The starting design was a helical minibinder of 77 residues, set against a bacterial Sigma-54 factor interaction domain-containing protein.

Target: MREGRFREDLYHRLNVIHLQVPPLRDRREDVPLLLAHFLGRYCHENAKPLRHFTPAAMKLLMDYDWPGNVRELENVVERAVVLSTQERVDVDLLPESIRSKEIVRGVRLQLSEFLPPLPGEPGSRAAADHPQPSLFQIMDEIERRIIIDMLERTGWNQTEAAERFMIPLSTLNQKIKRLGIDVRRRGRGDEMMSASMGK

Starting binder: SREIVRVMLAGVAEVARAQLSTEDLRLYLLHYASQYLYHHRRADSPASKRLLERALREIEETFAVLIERAEERERRQ

The predicted pose of the binder on its target:
Amino acid sequence: MREGRFREDLYHRLNVIHLQVPPLRDRREDVPLLLAHFLGRYCHENAKPLRHFTPAAMKLLMDYDWPGNVRELENVVERAVVLSTQERVDVDLLPESIRSKEIVRGVRLQLSEFLPPLPGEPGSRAAADHPQPSLFQIMDEIERRIIIDMLERTGWNQTEAAERFMIPLSTLNQKIKRLGIDVRRRGRGDEMMSASMGK
Amino acid sequence: SREIVRVMLAGVAEVARAQLSTEDLRLYLLHYASQYLYHHRRADSPASKRLLERALREIEETFAVLIERAEERERRQ
């Protein structure tokens, strides 16, 4: 029995896999090639005529970061082909995670500003000098930012903000109270002062 | 194979109307070139292969025009 040989073989397999599969976000030109490959394959395997992605759908697919890499892309294409009933594959056949980027774009939210830096990242020494926020504190600050942005967009109209969030007004008011959101930012003067300081 | 070519060219016509950036047009050309290679390799007759080859030339010519127009728009902005 060769226990050392088994561990050595496993180690080499893990290293090869790690080295051979860079993230799709770093090789953006591979995305259209893979889309064409899986589109042809899954149309054939499902006995369906060839489909084509609309420009809107393709834009979303090409702009997506593909956190699940090639496996995620393959699953998205297979699902779209299986669900398709028409030649055109539009945005409605893409998963919500890909379609919802428009909502995230509108809020200008970068998660890195809420997470403590990892060792070796800029600001890691300053973070080490202060207590680390809990996951609950991080989530509260994210929620606070999202609510404030919607309030600003609705002119601080809480009823309209609740409607856009698709939640009851009472629920939104409880969140505003719990998160300590200062609703006195209503009116032109307060908004002007806040906008000038944010730039 | 005639249906495959028709679908590819229908997609290219939609791209032509979308007025995409130069960068996006280059990515779309890679997509359609890859579709061509996929189907050409699997074509069941020399006639089907020739049909696909003509379609690729038409696609390349169309994208050359689209890219030139997109570059001109981008210079004016």
């Amino acid at each position: 029995m060769r226990e050392g040989r088994f561990r050595e073989d496993l180690y080499h397999r893990l290293n090869v896999i790690h080295l051979q599969v860079p993230p799709l976000r770093d090789r953006r030109e591979d995305v259209p090639l893979l889309l064409a490959h899986f589109l042809g394959r899954y149309c054939h395997e499902n006995a369906k005529p060839l489909r084509h992605f609309t420009p809107a759908a393709m834009k979303l697919l090409m702009d997506y970061d593909w956190p699940g890499n090639v496996r995620e892309l393959e699953n998205v294409v297979e699902r779209a082909v299986v669900l398709s009933t028409q030649e055109r594959v539009d945005v409605d056949l893409l998963p919500e995670s890909i379609r919802s980027k428009e909502i995230v774009r509108g809020v200008r939210l970068q998660l890195s500003e809420f997470l403590p830096p990892l060792p070796g990242e800029p600001g890691s020494r300053a973070a080490a000098d202060h207590p680390q926020p809990s996951l609950f504190q991080i989530m509260d600050e994210i929620e606070r930012r999202i609510i404030i942005d919607m309030l600003e967009r609705t002119g601080w109209n809480q009823t309209e903000a609740a409607e856009r969030f698709m939640i009851p007004l009472s629920t939104l008011n409880q969140k505003i109270k719990r998160l300590g959101i200062d609703v006195r930012r209503r009116g032109r003067g307060d908004e002007m002062m806040s906008a000038s300081m944010g730039k | 194979s005639r249906e495959i070519v028709r679908v590819m060219l229908a997609g290219v016509a939609e791209v032509a109307r979308a007025q995409l950036s130069t960068e996006d047009l280059r990515l779309y050309l890679l997509h359609y070139a890859s579709q061509y290679l996929y189907h050409h390799r699997r074509a069941d007759s020399p006639a089907s292969k020739r049909l696909l080859e003509r379609a690729l030339r038409e696609i390349e010519e169309t994208f050359a025009v689209l890219i030139e127009r997109a570059e001109e728009r981008e210079r004016r902005q």

Every structure and effect described here came from prediction rather than measurement.

Two binder helices formed the interface. Helix 1 lay mostly along target loops, with its Val7 against target Leu50, Arg51, His52 and Glu87, and its Arg6 and Glu14 in salt bridges with target Glu87 and Arg88. Helix 2 met the target's helices. Its Asp24 paired with target Lys59, while its Leu27, Tyr28 and His31 covered a largely nonpolar patch including target Pro32, Met58 and Met62. Farther along, binder Tyr38 rested on target His37, Gly40 and Arg41.

Each round changed the best design so far, called the parent.

## Round 1: E23N and D24S

Following E23N and D24S, the modelled complex was far less stable. Binder position 23 made no lasting contact in either form, but Ser24 gave up the salt bridge to target Lys59. A short, neutral serine cannot balance lysine's charge, which probably contributed. The starting design remained the parent.

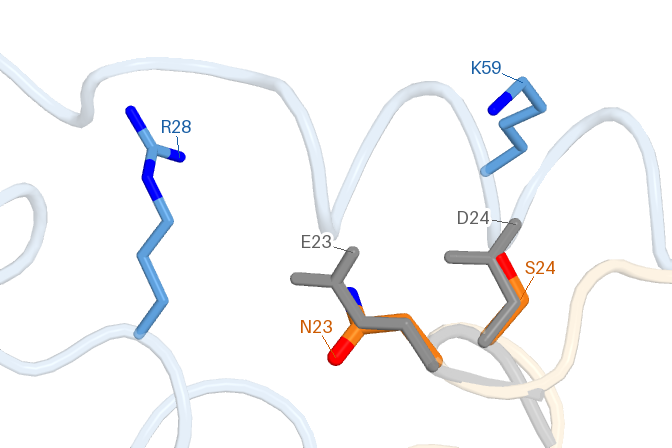
D24S and E23N near target Arg28 and Lys59, with old side chains gray, new ones orange and target residues blue. These views use one predicted model apiece and draw its polar contacts as dashes; only those that persist from model to model count as bonds in the text.

## Round 2: E14A and L30N

Compared with the parent, the E14A and L30N variant ranked much lower for predicted binding. Binder Glu14 had touched target His52, Pro55 and Arg88, whereas alanine kept only Pro55 and lost the salt bridge. Binder Asn30 left target Glu29 and merely grazed Leu33. Either loss could have mattered, and neither change was kept.

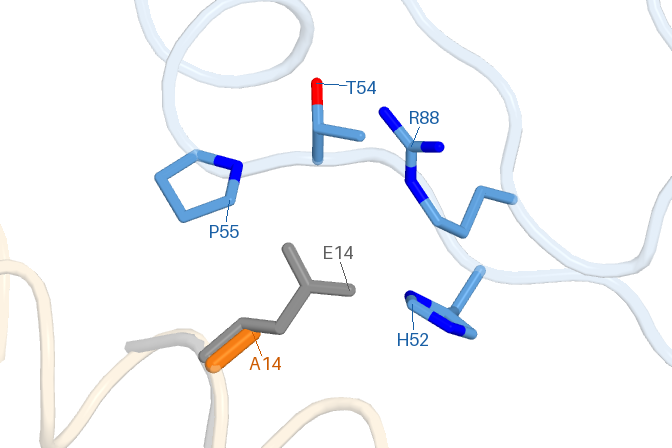
E14A beside target His52, Pro55 and Arg88.

## Round 3: I4F and V7F

I4F and V7F were expected to weaken binding greatly, and were dropped. Binder Ile4 had brushed target Leu50, and binder Val7 had fitted against the surrounding loop. Two aromatic rings may have been hard to accommodate, but the variant could not be placed reliably, so its contacts were unknown.

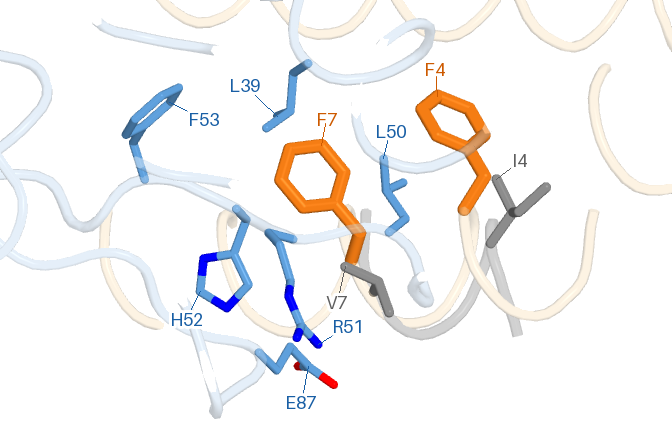
V7F and I4F overlaid on the parent's pose, near target Leu50, His52 and Glu87.

## Round 4: M8Y, G11Y and Y28L

With M8Y, G11Y and Y28L, predicted affinity fell steeply. On the binder, Tyr8 found no partner and Tyr11 met target His52, while Leu28 kept target Met58 but lost Pro55. Binder Ala18 also lost that proline, suggesting that the redistributed bulk shifted how the helices sat. The parent stayed.

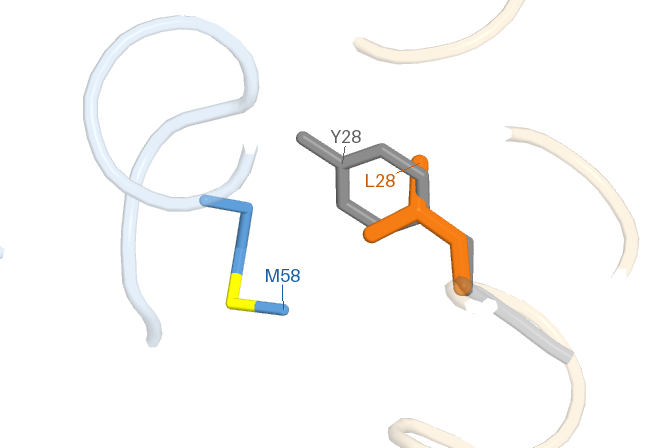
Y28L beside target Met58, with the parent overlaid on the new pose.

## Round 5: Q35L and L37R

Per the model, binding moved upward after Q35L and L37R. Binder Leu35 kept glutamine's contact with target Ala36 and added target Leu50, both suitable nonpolar partners. Binder Arg37 just reached target Leu33, and binder Asp24 gained contact with target Met62. The credit could not be divided between the changes, and both entered the parent.

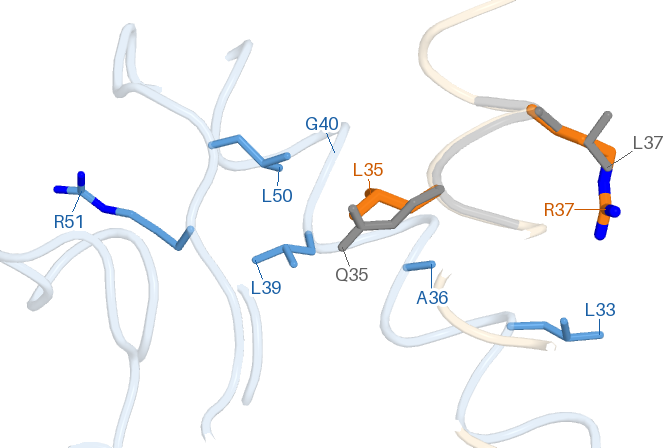
Q35L and L37R near target Leu33, Ala36 and Leu50.

## Round 6: A18K and Y38P

Once the binder acquired A18K and Y38P, the complex was predicted to be far less stable. Binder Lys18 touched target Pro55 as alanine had. Binder Pro38, however, lost tyrosine's contacts with target Gly40 and Arg41, including a hydrogen bond to the latter's backbone. Proline also lacks the amide hydrogen that a helix uses, and may have distorted helix 2. Both changes were discarded.

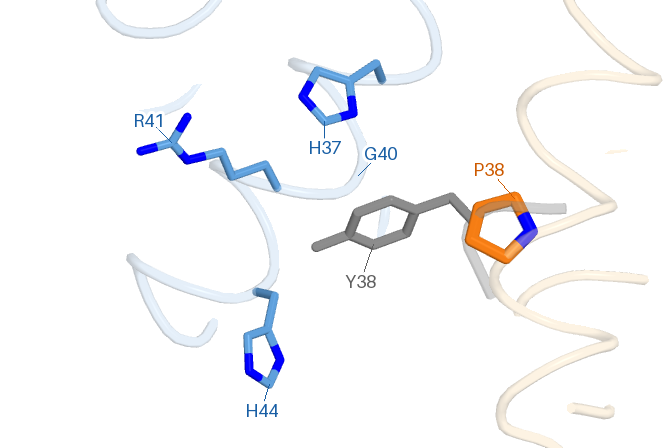
Y38P opposite target His37, Gly40 and Arg41.

## Round 7: V15I and H31F

Following V15I and H31F, the computed complex was much less stable, so the parent stood. Binder Val15 had skimmed target Pro55. Binder His31 had sat among target Pro32, Leu35, Ala36 and Met58, hydrogen bonding to the proline's backbone. Phenylalanine cannot make that bond, but without a trustworthy pose neither change could be singled out.

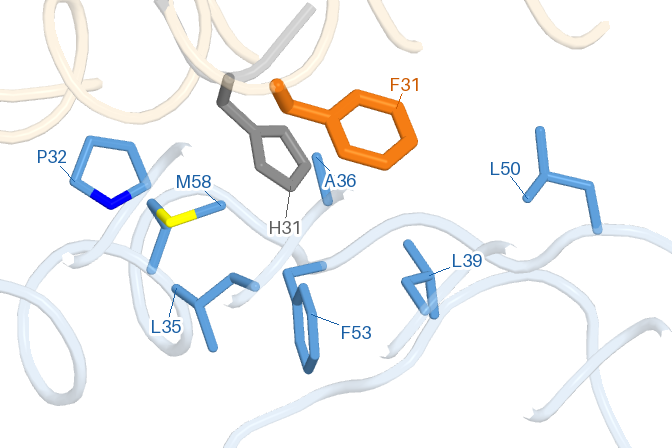
H31F overlaid on the parent's pose, among target Pro32, Leu35, Ala36 and Met58.

## Round 8: E14D, E23R and S34G

Benchmarked against the parent, the variant with E14D, E23R and S34G ranked higher for predicted binding. The shorter binder Asp14 lost target His52 but preserved the salt bridge to target Arg88. Binder Arg23, unlike the earlier glutamate, paired with target Asp63, although it also approached the target's positive Arg28 and Lys59.

Binder Gly34 gave up serine's hydrogen bond to the backbone of target Leu33, while binder Leu30 gained target Pro32 and Leu33. Binder Leu35 lost target Leu50. The new charge pair and added packing plausibly outweighed the losses, and all three changes were carried forward.

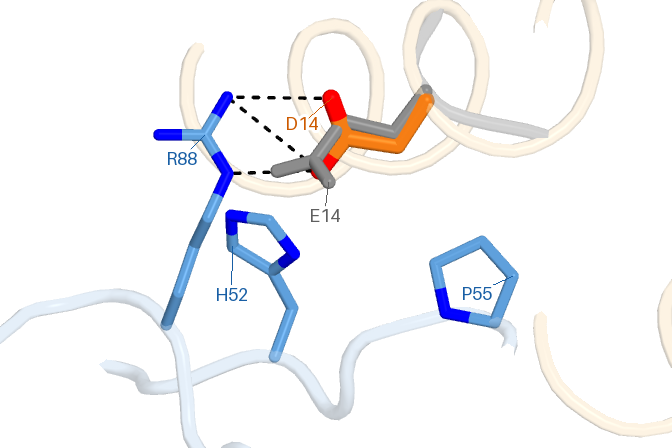
E14D near target His52, Pro55 and Arg88, with the parent overlaid on the new pose.

## Round 9: V7Y, A18Y and D24Y

V7Y, A18Y and D24Y were expected to weaken binding, and were not retained. Binder Tyr7 exchanged target His52 for Pro49, and binder Tyr18 stayed on target Pro55. Binder Tyr24 formed hydrogen bonds to target Lys59 and Asp63, which may not have compensated for aspartate's lost salt bridge.

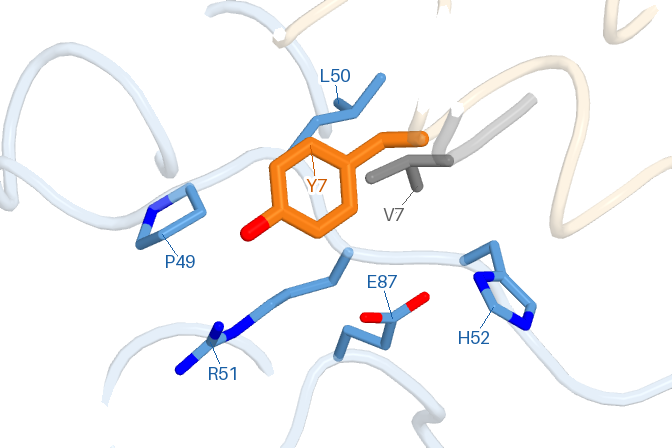
V7Y beside target Pro49, Leu50, His52 and Glu87.

## Round 10: D14E, L35Q and R37E

When the binder carried D14E, L35Q and R37E, its predicted affinity dropped sharply. The parent's Asp14 had paired with target Arg88, its Leu35 had touched target Ala36, and its Arg37 had no stable partner. Two changes simply restored starting residues and the third reversed a charge, but no dependable pose emerged to explain the drop. The parent was kept.

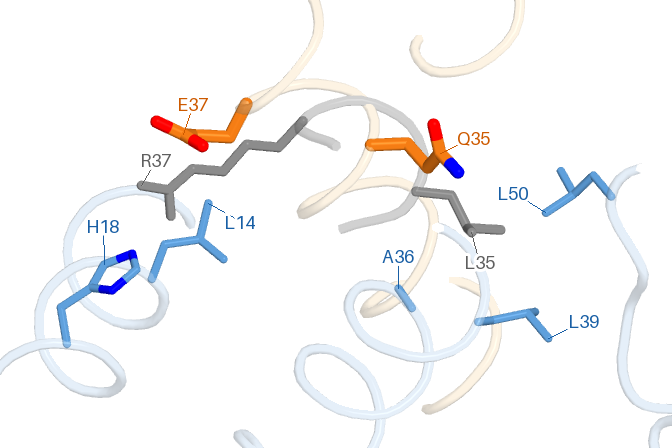
L35Q and R37E overlaid on the parent's pose, with target Leu14, His18, Ala36 and Leu50.

## Round 11: R23Q, H31F and A64L

Modelled binding moved little either way after R23Q, H31F and A64L, leaving the parent in place. Binder Gln23 lost both the bridge to target Asp63 and the nearby repulsions, and position 64 stayed off the interface. Binder Phe31 traded histidine's hydrogen bond for extra contact with target Leu39 and Phe53. Phenylalanine could therefore fit this nonpolar site, suggesting that round 7 reflected V15I or the different sequence context.

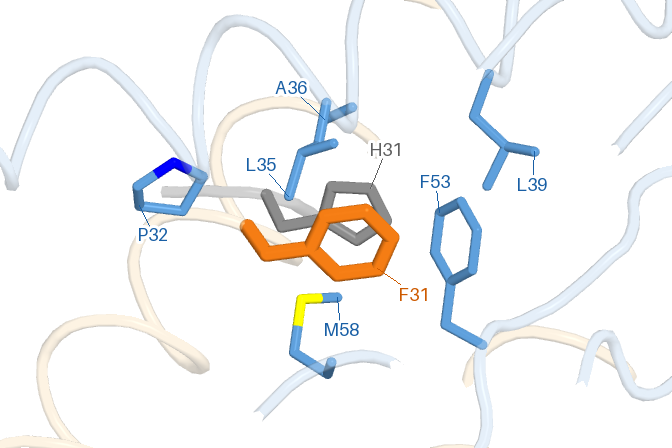
H31F among target Pro32, Leu39, Phe53 and Met58.

## Round 12: R6D and D24A

With R6D and D24A, the complex was predicted to be less stable. Binder Asp6 lost arginine's salt bridge to target Glu87, and binder Ala24 lost the bridge to target Lys59, only skimming Met62. Removing two charge pairs was the likely cost, though their shares were unknown. Neither change was adopted.

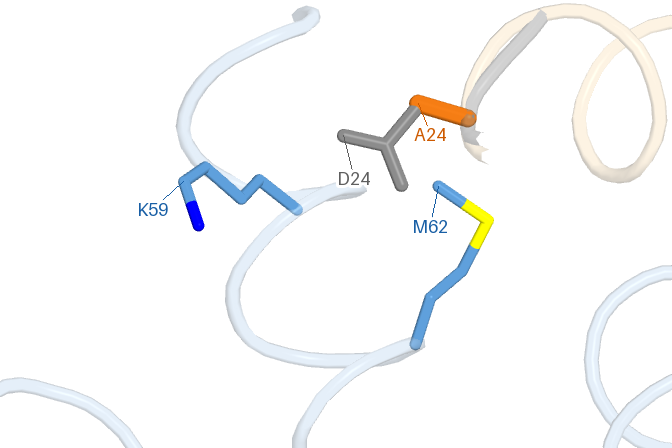
D24A near target Lys59 and Met62.

## Round 13: R26M and L30I

Following R26M and L30I, the modelled complex was far less stable, and the pair was rejected. Binder Arg26 had no regular target partner, while binder Leu30 had lain on target Glu29, Pro32 and Leu33. Isoleucine branches closer to the backbone and may have fitted poorly, but the variant's placement was too uncertain to tell.

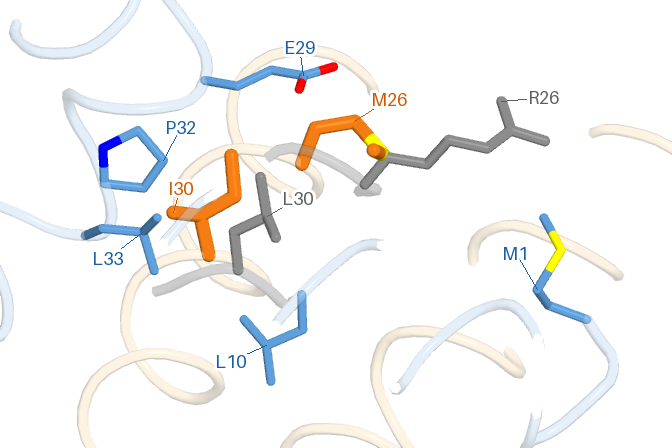
L30I and R26M overlaid on the parent's pose, near target Glu29, Pro32 and Leu33.

## Round 14: A10H, L30Y and Y38N

Against the parent, the variant with A10H, L30Y and Y38N ranked lower for predicted binding. Binder His10 gained a hydrogen bond to target Glu87, and binder Tyr30 extended to target Phe6, Asp9 and Leu10. Binder Asn38 bonded to the backbone of target Ala36 but abandoned target His37, Gly40 and Arg41. Losing that ring may have outweighed the gains, and the parent stayed.

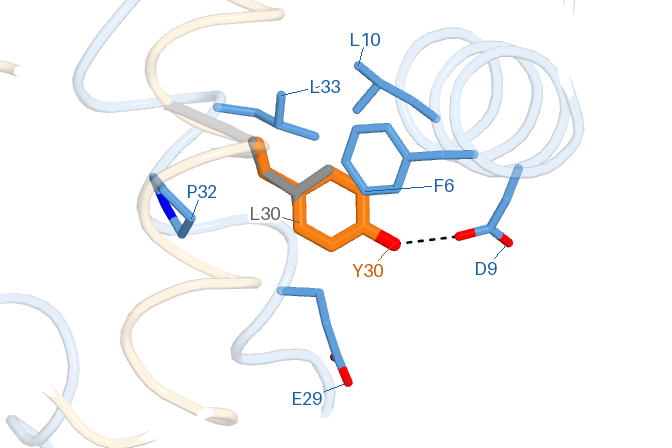
L30Y among target Phe6, Asp9, Leu10 and Leu33.

## Round 15: V7H, L35Y and E60L

V7H, L35Y and E60L were expected to weaken binding severely, and were set aside. Binder His7 and Tyr35 kept the earlier contacts and both hydrogen bonded to the backbone of target Arg51, with the histidine also bonding to target Glu87. Binder position 60 remained out of contact. These contacts did not explain the result, although burying larger polar groups can cost more than their bonds repay.

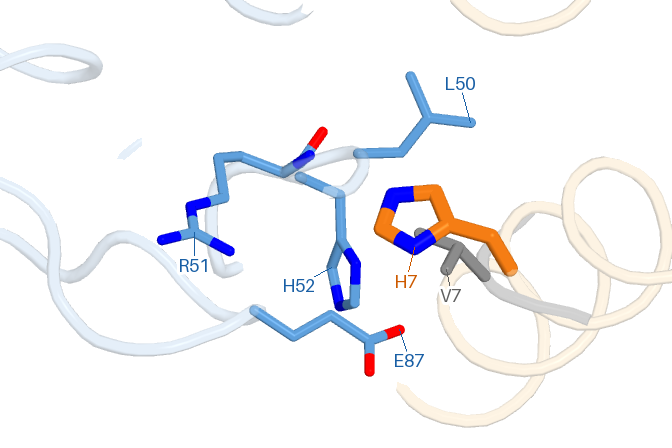
V7H beside target Leu50, Arg51, His52 and Glu87.

## Round 16: L35Q and E58R

With L35Q and E58R, predicted affinity held roughly steady, and the parent was retained. Binder Gln35 touched target Ala36 as leucine had, position 58 stayed off the interface, and binder His39 gained target Leu50. Leucine thus seemed dispensable here, making L35Q alone an unlikely cause of the drop in round 10.

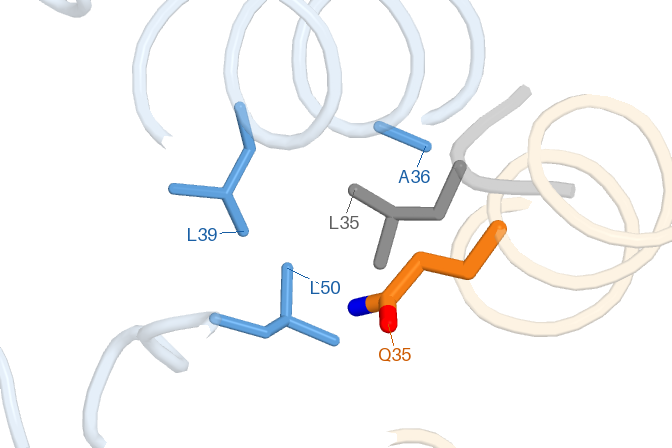
L35Q near target Ala36, Leu39 and Leu50.

## The resulting design

The best design came from round 8 and carried E14D, E23R, S34G, Q35L and L37R. It ranked far above the start for predicted binding, with a confidently modelled interface.

Final binder: SREIVRVMLAGVADVARAQLSTRDLRLYLLHYAGLYRYHHRRADSPASKRLLERALREIEETFAVLIERAEERERRQ

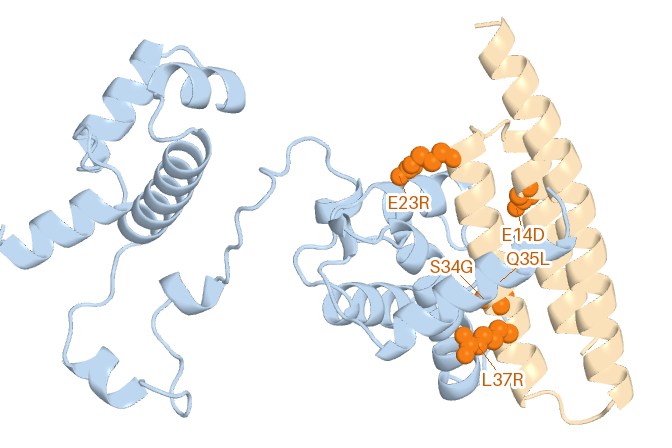
The final complex, with the target pale blue, the binder pale orange and side chains that differ from the start as orange spheres.

Because changes always came in groups, preferences at single positions remained inferences. The predictions favored a nonpolar center, with binder Leu27, Tyr28 and Leu30 covering target Pro32, Leu33, Pro55, Met58 and Met62, beside histidine or, in one context, phenylalanine at binder position 31. A compact Val7 and an aromatic Tyr38 extended the binder's footprint, and position 35 accepted leucine or glutamine.

Around that center, they favored complementary charges: binder Arg6 for target Glu87, an acid at binder position 14 for target Arg88, and binder Asp24 for target Lys59. The bridge from binder Arg23 to target Asp63 appeared more negotiable. The predictions disfavored variants that removed those acids, put a ring at position 7, replaced Leu30, or lost the tyrosines at 28 and 38, even when new hydrogen bonds appeared in exchange.